# Side-chain fit in a nanobody against a Roadblock/LAMTOR2 domain

The site on this Roadblock/LAMTOR2 domain-containing protein poses a mixed chemical problem. Leucines and alanines lie among histidines, small polar residues and an aspartate, spread over strands, loops and helices. A binder has to cover the nonpolar patches without leaving nearby polar groups short of hydrogen-bond partners.

Target sequence: MADLNSSCAELVGNVNDALGAAVVDLSSGLLLAAHHTVPYFTQSYLDAVAAAAVDMFRGKTITTVEQLLANQRGTAVQNSIKEVQMSTEHTYHFMSVIPGKENCLLVLITGRKANLGMGWSSLRTALPNVASMCP

Starting nanobody (VHH) sequence: QVQLVESGGGLVQAGGSLRLSCAASGFTDNDYNGAWYRQAPGKEREWVAAINTLGGLTRYADSVKGRFTISRDNAKNTVYLQMNSLKPEDTAVYYCNVRKLSSSGYIKMYWGQGTQVTVSA

Predicted structure:
């Protein structure tokens, strides 16, 4: 039956110029699942990418901003970043918190030939199935 | 064949310390991350601490921050959990977990058999 690793593999297969996909536990920084097609996506590389993602979504910089906003608005502001699109010189990164599973993040990495709209559409289409398998 | 063997558990009084070890064998390199989980009677298994492949990035559950330290010795393929200022609520079976990217590009998870930690008042 489907598992998180196979969901990553399906997502990679559905996106032109896809390089890899992963599910990250935002609380621990651990990879829950991954699939990739490129040799340089070693464990150490993917761990570093996962750590960077945790810093973007839950790191001290963003939590400091959230605290300031909460103080000014008079309401709680936590875990406010839901999606990140990051473009590097050679890659696109599509990152979305999984709905209903606030500590799970789905990441898709593509080359620069990928269509951004198709990347997001494919990632968002995968979210319900991935969410059913996240802790 | 991959195996994880925990050791170092036991009975200790509140305020005491224990050091857990997880000896990993069957891996061809050190390119894996380590983690500790625990499960108290009647509760779900919960994450405690994690350490990345190179040992430079560590993370802890809020309930153990400042009291527990995860570390690793890659020459010995061993992951450690130093537990200080132990409390009765730390009583649980502690499980070593290793996550490694397989040659097929999937994350594989390996678990040890667990070691009992009992903290008496």
């Amino acid at each position: 039956m489907a598992d998180l690793n196979s969901s990553c593999a399906e997502l990679v297969g559905n996106v032109n110029d896809a390089l890899g996909a992963a599910v990250v536990d935002l609380s621990s920084g651990l990879l829950l699942a991954a699939h990739h097609t490129v040799p340089y996506f070693t464990q150490s590389y993917l761990d570093a990418v996962a750590a960077a993602a945790v810093d973007m979504f839950r790191g001290k910089t963003i939590t400091t901003v959230e605290q300031l906003l909460a103080n000014q608005r008079g309401t709680a502001v936590q875990n406010s970043i839901k999606e990140v699109q990051m473009s590097t010189e050679h890659t696109y990164h599509f990152m979305s918190v999984i709905p209903g599973k606030e500590n799970c993040l789905l990441v898709l990495i593509t080359g620069r030939k990928a269509n951004l709209g198709m990347g997001w559409s494919s990632l968002r289409t995968a979210l319900p199935n991935v969410a059913s398998m996240c802790p | 064949q991959v195996q994880l063997v925990e050791s170092g558990g036991g009975l200790v009084q509140a305020g005491g310390s224990l050091r857990l070890s997880c000896a990993a064998s069957g891996f061809t390199d050190n390119d894996y991350n380590g983690a500790w989980y625990r499960q108290a009677p009647g509760k779900e298994r919960e994450w405690v601490a994690a350490i990345n492949t190179l040992g430079g990035l560590t993370r802890y559950a809020d309930s153990v921050k400042g009291r527990f330290t995860i570390s690793r010795d890659n020459a010995k393929n061993t992951v450690y959990l130093q537990m200080n200022s132990l409390k009765p609520e730390d009583t649980a079976v502690y499980y070593c977990n290793v996550r490694k990217l397989s040659s097929s590009g999937y994350i594989k998870m390996y678990w040890g058999q667990g070691t009992q930690v009992t903290v008496s008042a």

Residues are numbered sequentially along each chain, not by an antibody convention. All structures here are computer models, and all effects on binding are predicted from them rather than measured. Each variant makes one mutation in the running best and is compared with it.

## 1. I107→L

Binder I107, in CDR3, rests against target L31, A33 and A34 and forms a backbone hydrogen bond to target N5. The sequence containing I107→L is predicted to bind the target much more tightly, and it becomes the running best.

Leucine keeps these contacts, reaches target L32 and pairs its backbone with that of A34. Nearby, the binder's G105 backbone gains hydrogen bonds to target H35 and H36, while binder T53 meets target S44. Moving the side-chain branch one carbon away from the backbone probably lets CDR3 settle closer to the target strand.

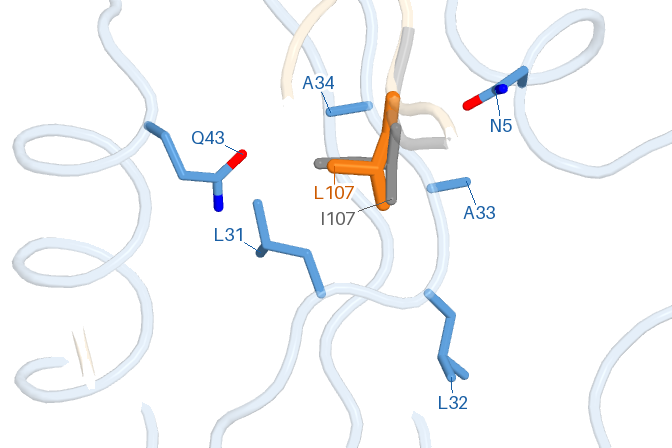
I107→L beside target N5, L31, L32, A33, A34 and Q43, with the old side chain in gray, the new one in orange and target residues in blue. In every panel, a dashed line is a polar contact in that particular model; the text counts only contacts that most of the models share.

## 2. A50→V

In CDR2, the methyl group of binder A50 lies against target L30. After A50→V, predicted binding deteriorates, so alanine stays.

Valine still touches L30, and binder W47 and D31 gain contacts with target L30 and T42, respectively. The contacts therefore do not explain the loss, although a branched side chain may be too bulky for this space.

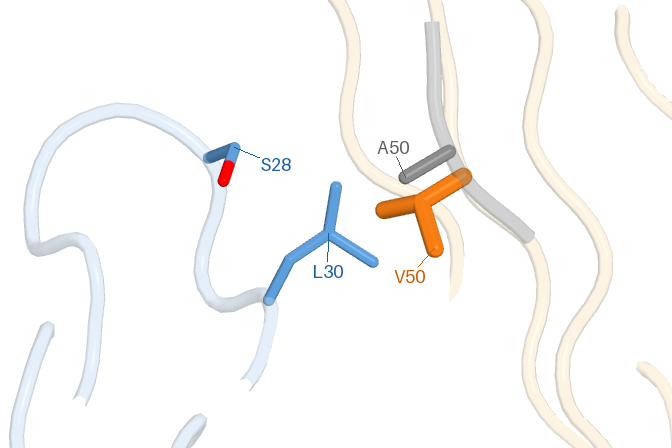
A50→V with target S28 and L30.

## 3. Y106→F

Binder Y106, in CDR3, lies against N5 and A9 of a target helix and H35 of a target strand. Carrying Y106→F, the binder forms a modelled interaction that is stronger than that of the running best, and the mutation is carried forward.

Phenylalanine touches the same residues, and binder T53 gains a hydrogen bond to target S44. The tyrosine hydroxyl has no evident partner on the target, so removing it may save the cost of stripping away its water while preserving the ring's packing.

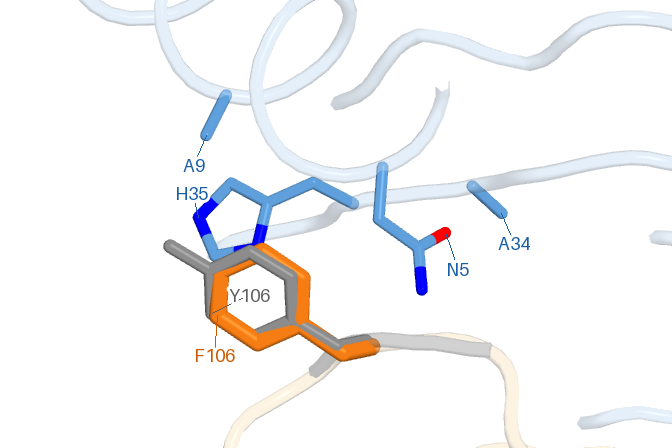
Y106→F with target N5, A9, A34 and H35.

## 4. L54→I

Binder L54, in CDR2, makes no consistent contact with the target. The sequence containing L54→I is expected to bind about as tightly as the running best, which keeps its leucine.

Isoleucine likewise finds no lasting partner. With neither isomer engaged, the position of the branch probably matters little.

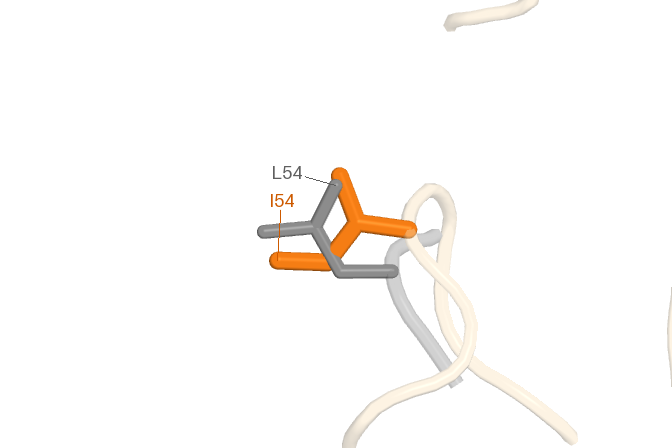
L54→I, with no target residue near enough to be drawn.

## 5. F106→S

The ring of binder F106 spans target N5, A9 and H35. Computed binding deteriorates after F106→S, and the running best is unchanged.

Serine touches N5 and hydrogen-bonds to H35 but does not reach A9. The neighbouring binder G105 also loses its backbone hydrogen bond to H35. A small polar group apparently cannot replace the broad surface of the ring, even when it finds a partner.

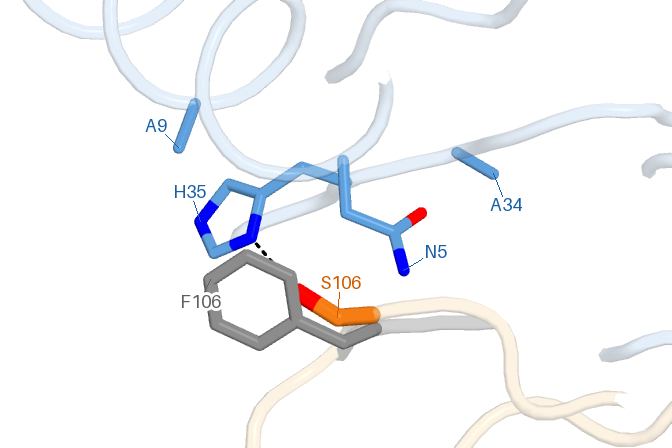
F106→S with target N5, A9, A34 and H35.

## 6. T53→S

Binder T53, in CDR2, contacts target Q43 and S44 and hydrogen-bonds to the latter. With T53→S, the predicted interaction roughly matches that of the running best, and threonine is retained.

Serine only grazes target S44 and D47, and the hydrogen bond is gone. The threonine contacts thus seem to contribute little, perhaps because water can satisfy these polar groups equally well.

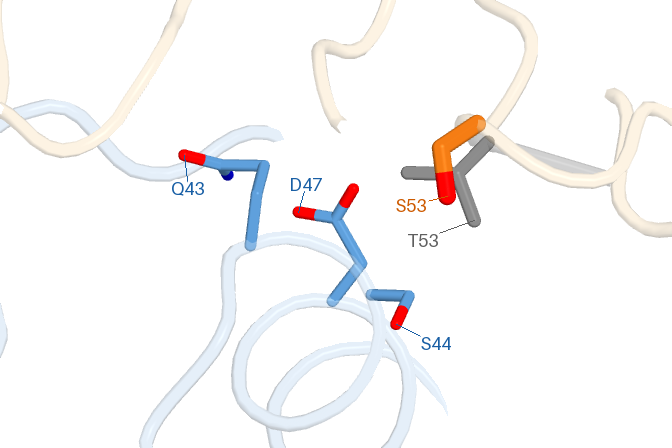
T53→S with target Q43, S44 and D47.

## 7. S104→T

Binder S104, in CDR3, has only marginal contact with target H35 and H36. The sequence containing S104→T is predicted to bind with essentially unchanged tightness and is not adopted.

Threonine is just as distant from the histidines. Its extra methyl group probably has nothing to press against.

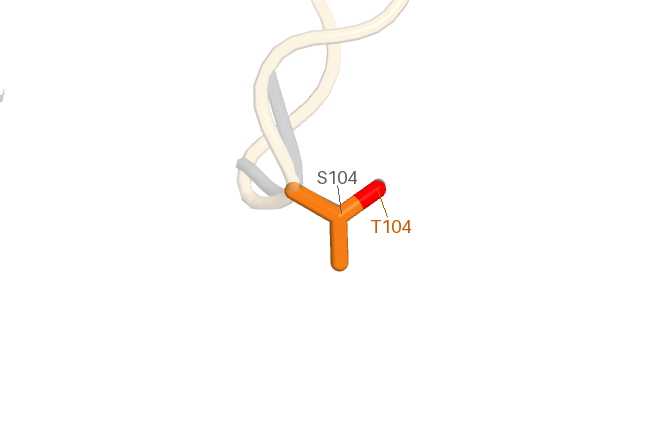
S104→T, with no target residue close enough to appear.

## 8. L107→F

Binder L107 covers target L31 through A34, with backbone hydrogen bonds to N5 and A34. After L107→F, modelled binding deteriorates sharply, so leucine stays.

Phenylalanine covers the same stretch, keeps the bond to N5 and also leans against that residue, but the backbone pairing with A34 disappears. Elsewhere, binder N33 gains contact with target L30 and binder R59 bonds to the target S27 backbone. Binder T53, R59 and F106 lose packing against target S44, V54 and N5, respectively. The larger ring probably holds CDR3 away from the strand and shifts the whole binder.

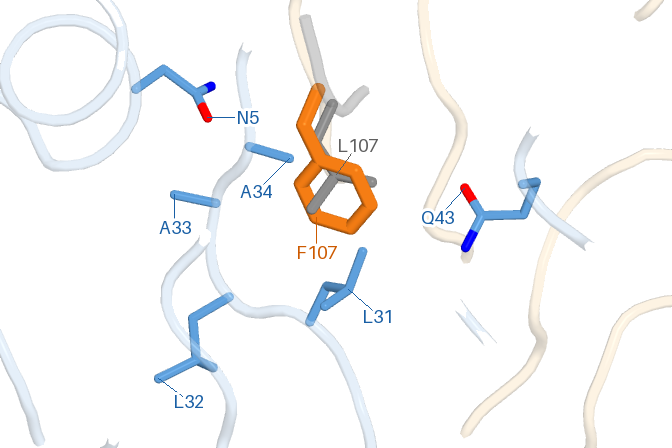
L107→F with target N5, L31, L32, A33, A34 and Q43.

## 9. G105→D

Binder G105, in CDR3, uses its backbone to hydrogen-bond with target H35 and with the backbone of H36. Carrying G105→D, the binder is predicted to interact far more weakly than the running best, and glycine is kept.

The modelling yields no reliable bound arrangement, so new contacts cannot be assigned. Glycine permits close approach and backbone angles that other residues resist. Aspartate may disrupt either, or bring a charge where it is poorly solvated.

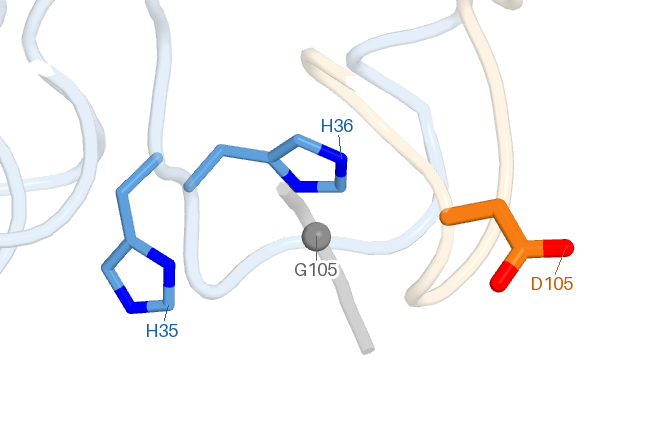
G105→D laid onto the earlier design's pose, with target H35 and H36.

## 10. F106→L

Binder F106 presents a flat aromatic face to target N5, A9 and H35. The sequence containing F106→L is expected to bind much more loosely, and phenylalanine remains.

Leucine touches only H35, and binder G105 again loses its hydrogen bond to that residue. Hydrophobicity alone appears insufficient. The reach and flatness of a ring may be needed to bridge the target's helix and strand and to steady the adjacent binder backbone.

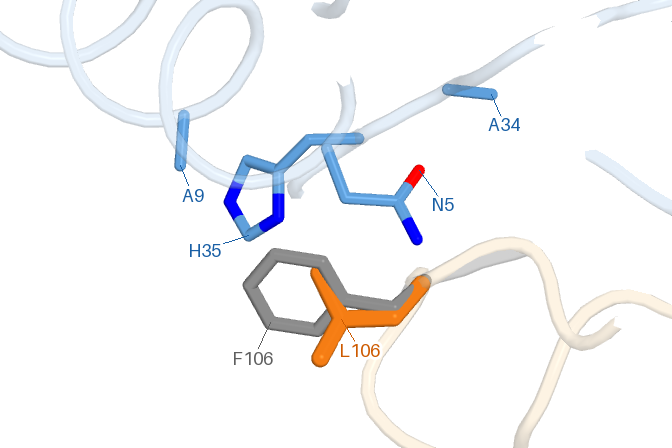
F106→L with target N5, A9, A34 and H35.

## 11. L107→M

The branched side chain of binder L107 contacts target L31, L32, A33 and A34. Predicted binding deteriorates greatly after L107→M, leaving the running best in place.

Methionine preserves the backbone bonds to N5 and A34 but misses L32, as does binder M109 in this variant. Binder T53 loses contact with target Q43, while binder D31 gains a hydrogen bond to target S44. A flexible, unbranched chain probably fills the space less well than leucine, and correct backbone bonding does not compensate.

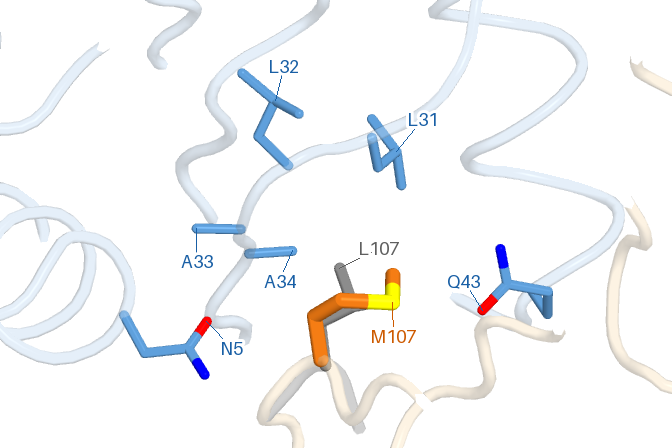
L107→M with target N5, L31, L32, A33, A34 and Q43.

## 12. L57→I

Binder L57, in CDR2, rests on A51 in a target helix. With L57→I, the computed interaction is about equal to that of the running best, and the mutation is not kept.

Isoleucine only brushes A51. Loosening this contact has little apparent cost, which suggests that it is peripheral.

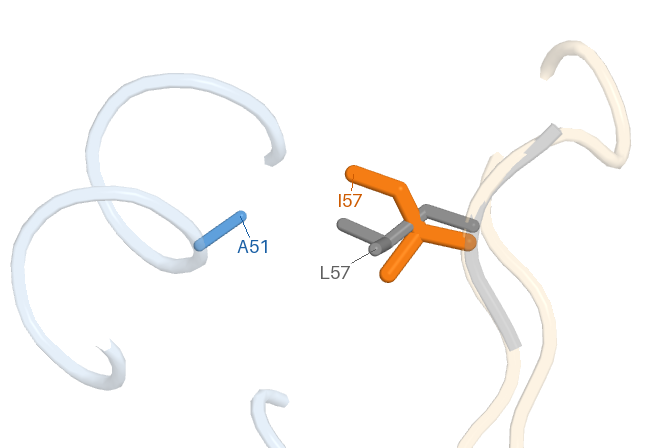
L57→I with target A51.

## 13. L107→A

Binder L107 combines packing along target L31 to A34 with backbone bonds to N5 and A34. The sequence containing L107→A is predicted to bind far more loosely and is set aside.

Alanine keeps those bonds and touches A33 and A34, but reaches neither target leucine. Binder G105 loses its bond to target H35 and binder M109 leaves target L32, although binder N52 gains contact with target D47. The short side chain probably leaves a gap. Among the residues tried here, only leucine achieves both contact with L32 and backbone pairing with A34.

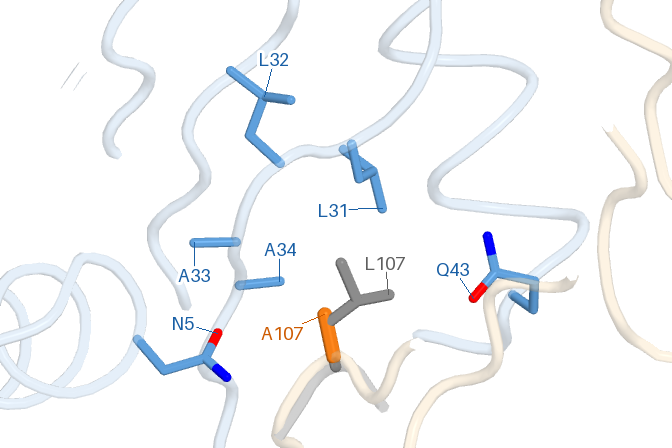
L107→A with target N5, L31, L32, A33, A34 and Q43.

## 14. F106→D

Binder F106 makes purely non-hydrogen-bonded contacts with target N5, A9 and H35. After F106→D, expected binding deteriorates, and the running best stands.

Like serine, aspartate touches N5 and hydrogen-bonds to H35, while the A9 contact and the bond from binder G105 to H35 are lost. Every nonaromatic replacement tried shares these losses, which points to a need for the ring. The bond that serine and aspartate make to H35 may explain why they fare less badly than leucine.

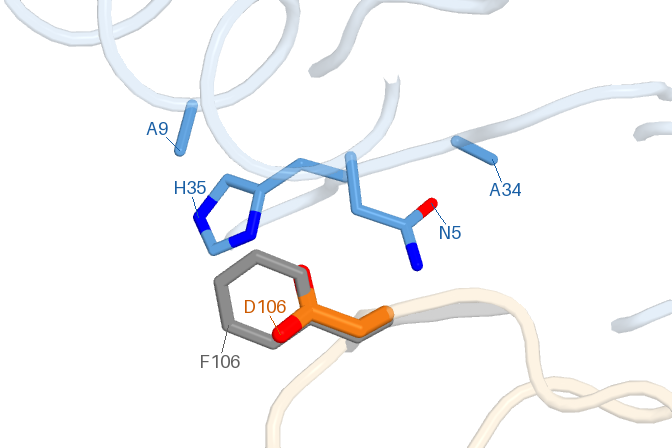
F106→D with target N5, A9, A34 and H35.

## 15. N52→F

Binder N52, in CDR2, makes only glancing contact with target D47. Carrying N52→F, the binder forms a predicted interaction stronger than that of the running best, and this variant takes its place.

Phenylalanine packs against target G29, L30 and D47. Binder N33 and L54 gain contacts with target Q43 and A48, respectively. Binder W47 loses target S27, and binder T53 no longer packs against target Q43 or S44. The ring probably fills space that asparagine leaves empty, covering nonpolar surface on the target loop and outweighing the lost contacts.

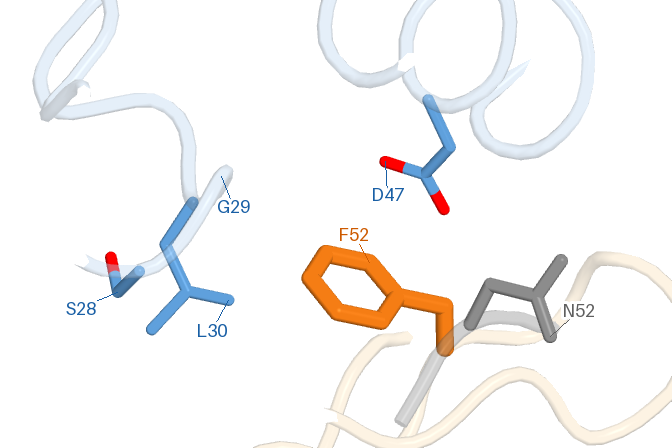
N52→F with target S28, G29, L30 and D47.

## 16. A50→G

Binder A50 touches target L30, a residue now also contacted by binder F52. The sequence containing A50→G is modelled to bind more loosely, so alanine is retained.

Glycine has no stable contact with the target. Binder N33 loses target Q43, while binder T53 regains packing on target S44. Since valine is also unfavorable here, a single methyl group seems to be the suitable size, although glycine's added flexibility may contribute.

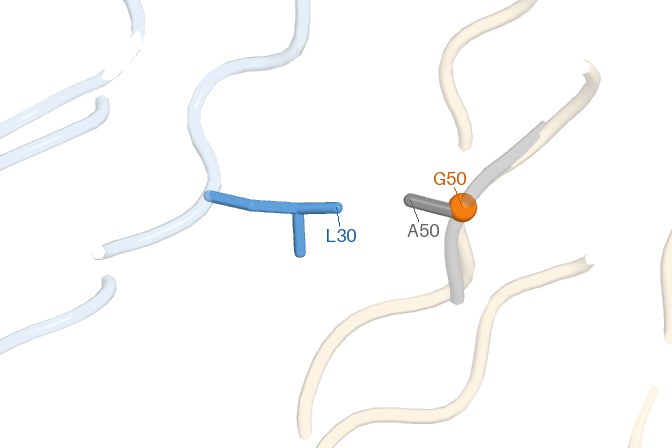
A50→G with target L30.

## 17. L101→I

Binder L101, in CDR3, sits among target H36, T42, Q43 and L46 and makes a backbone hydrogen bond to Q43. Predicted binding remains comparable after L101→I, and leucine is kept.

Isoleucine loses T42 but preserves the other contacts and the hydrogen bond, while binder R59 gains contact with target V54. This pocket appears to accept either branching pattern, unlike the site that holds binder residue 107.

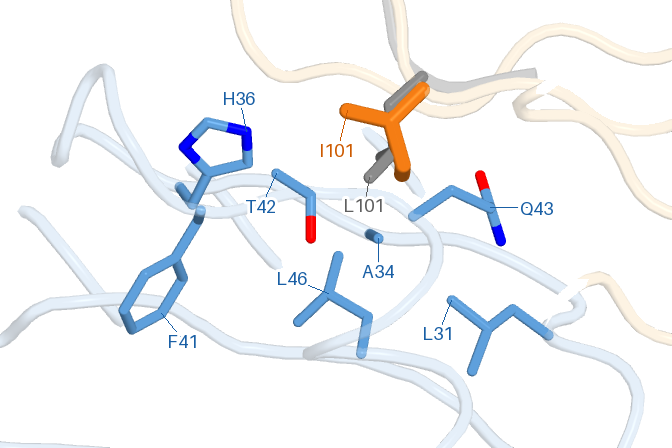
L101→I with target L31, A34, H36, F41, T42, Q43 and L46.

## The resulting design

The best design overall combines I107→L, Y106→F and N52→F. It is predicted to bind much more strongly than the starting nanobody, and its interface is modelled with confidence.

Final sequence: QVQLVESGGGLVQAGGSLRLSCAASGFTDNDYNGAWYRQAPGKEREWVAAIFTLGGLTRYADSVKGRFTISRDNAKNTVYLQMNSLKPEDTAVYYCNVRKLSSSGFLKMYWGQGTQVTVSA

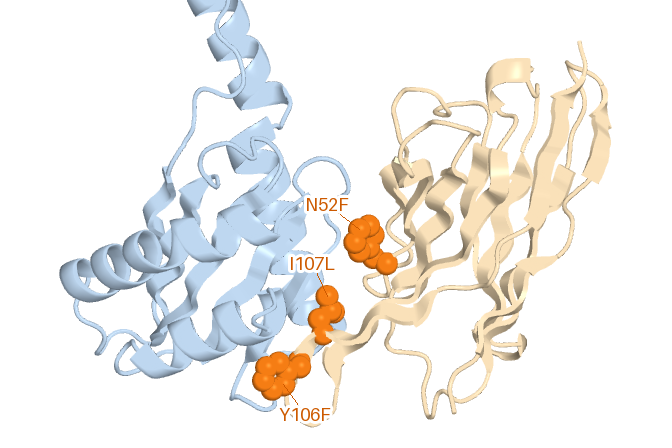
The whole final complex, with the target in pale blue, the binder in pale orange and the side chains that differ from the start as orange spheres.

## What the target asks of a binder

The predictions favor a closely fitted CDR3 along target L31 to H36. Binder position 107 does best with leucine, which covers L31 through A34 while its backbone bonds to N5 and A34. Position 106 favors an aromatic ring across target N5, A9 and H35, with phenylalanine preferred to tyrosine. Glycine at 105 supplies backbone bonds to target H35 and H36, and either leucine or isoleucine at 101 suits the pocket lined by target H36, Q43 and L46.

Target L30 anchors a second patch, where the models favor alanine at binder position 50 and phenylalanine at 52. Binder N33 and R99 also contact L30 and hydrogen-bond to target D47 and the L31 backbone, respectively, but their importance is untested. Conservative changes at binder positions 53, 54, 57 and 104 make little predicted difference in the designs where they are tried.

The predictions argue against aspartate at 105, the nonaromatic residues tried at 106, and either valine or glycine at 50. At 107 they disfavor isoleucine, methionine, phenylalanine and alanine alike. Overall, they favor nonpolar side chains whose size and shape fit the target while preserving the backbone hydrogen bonds of CDR3.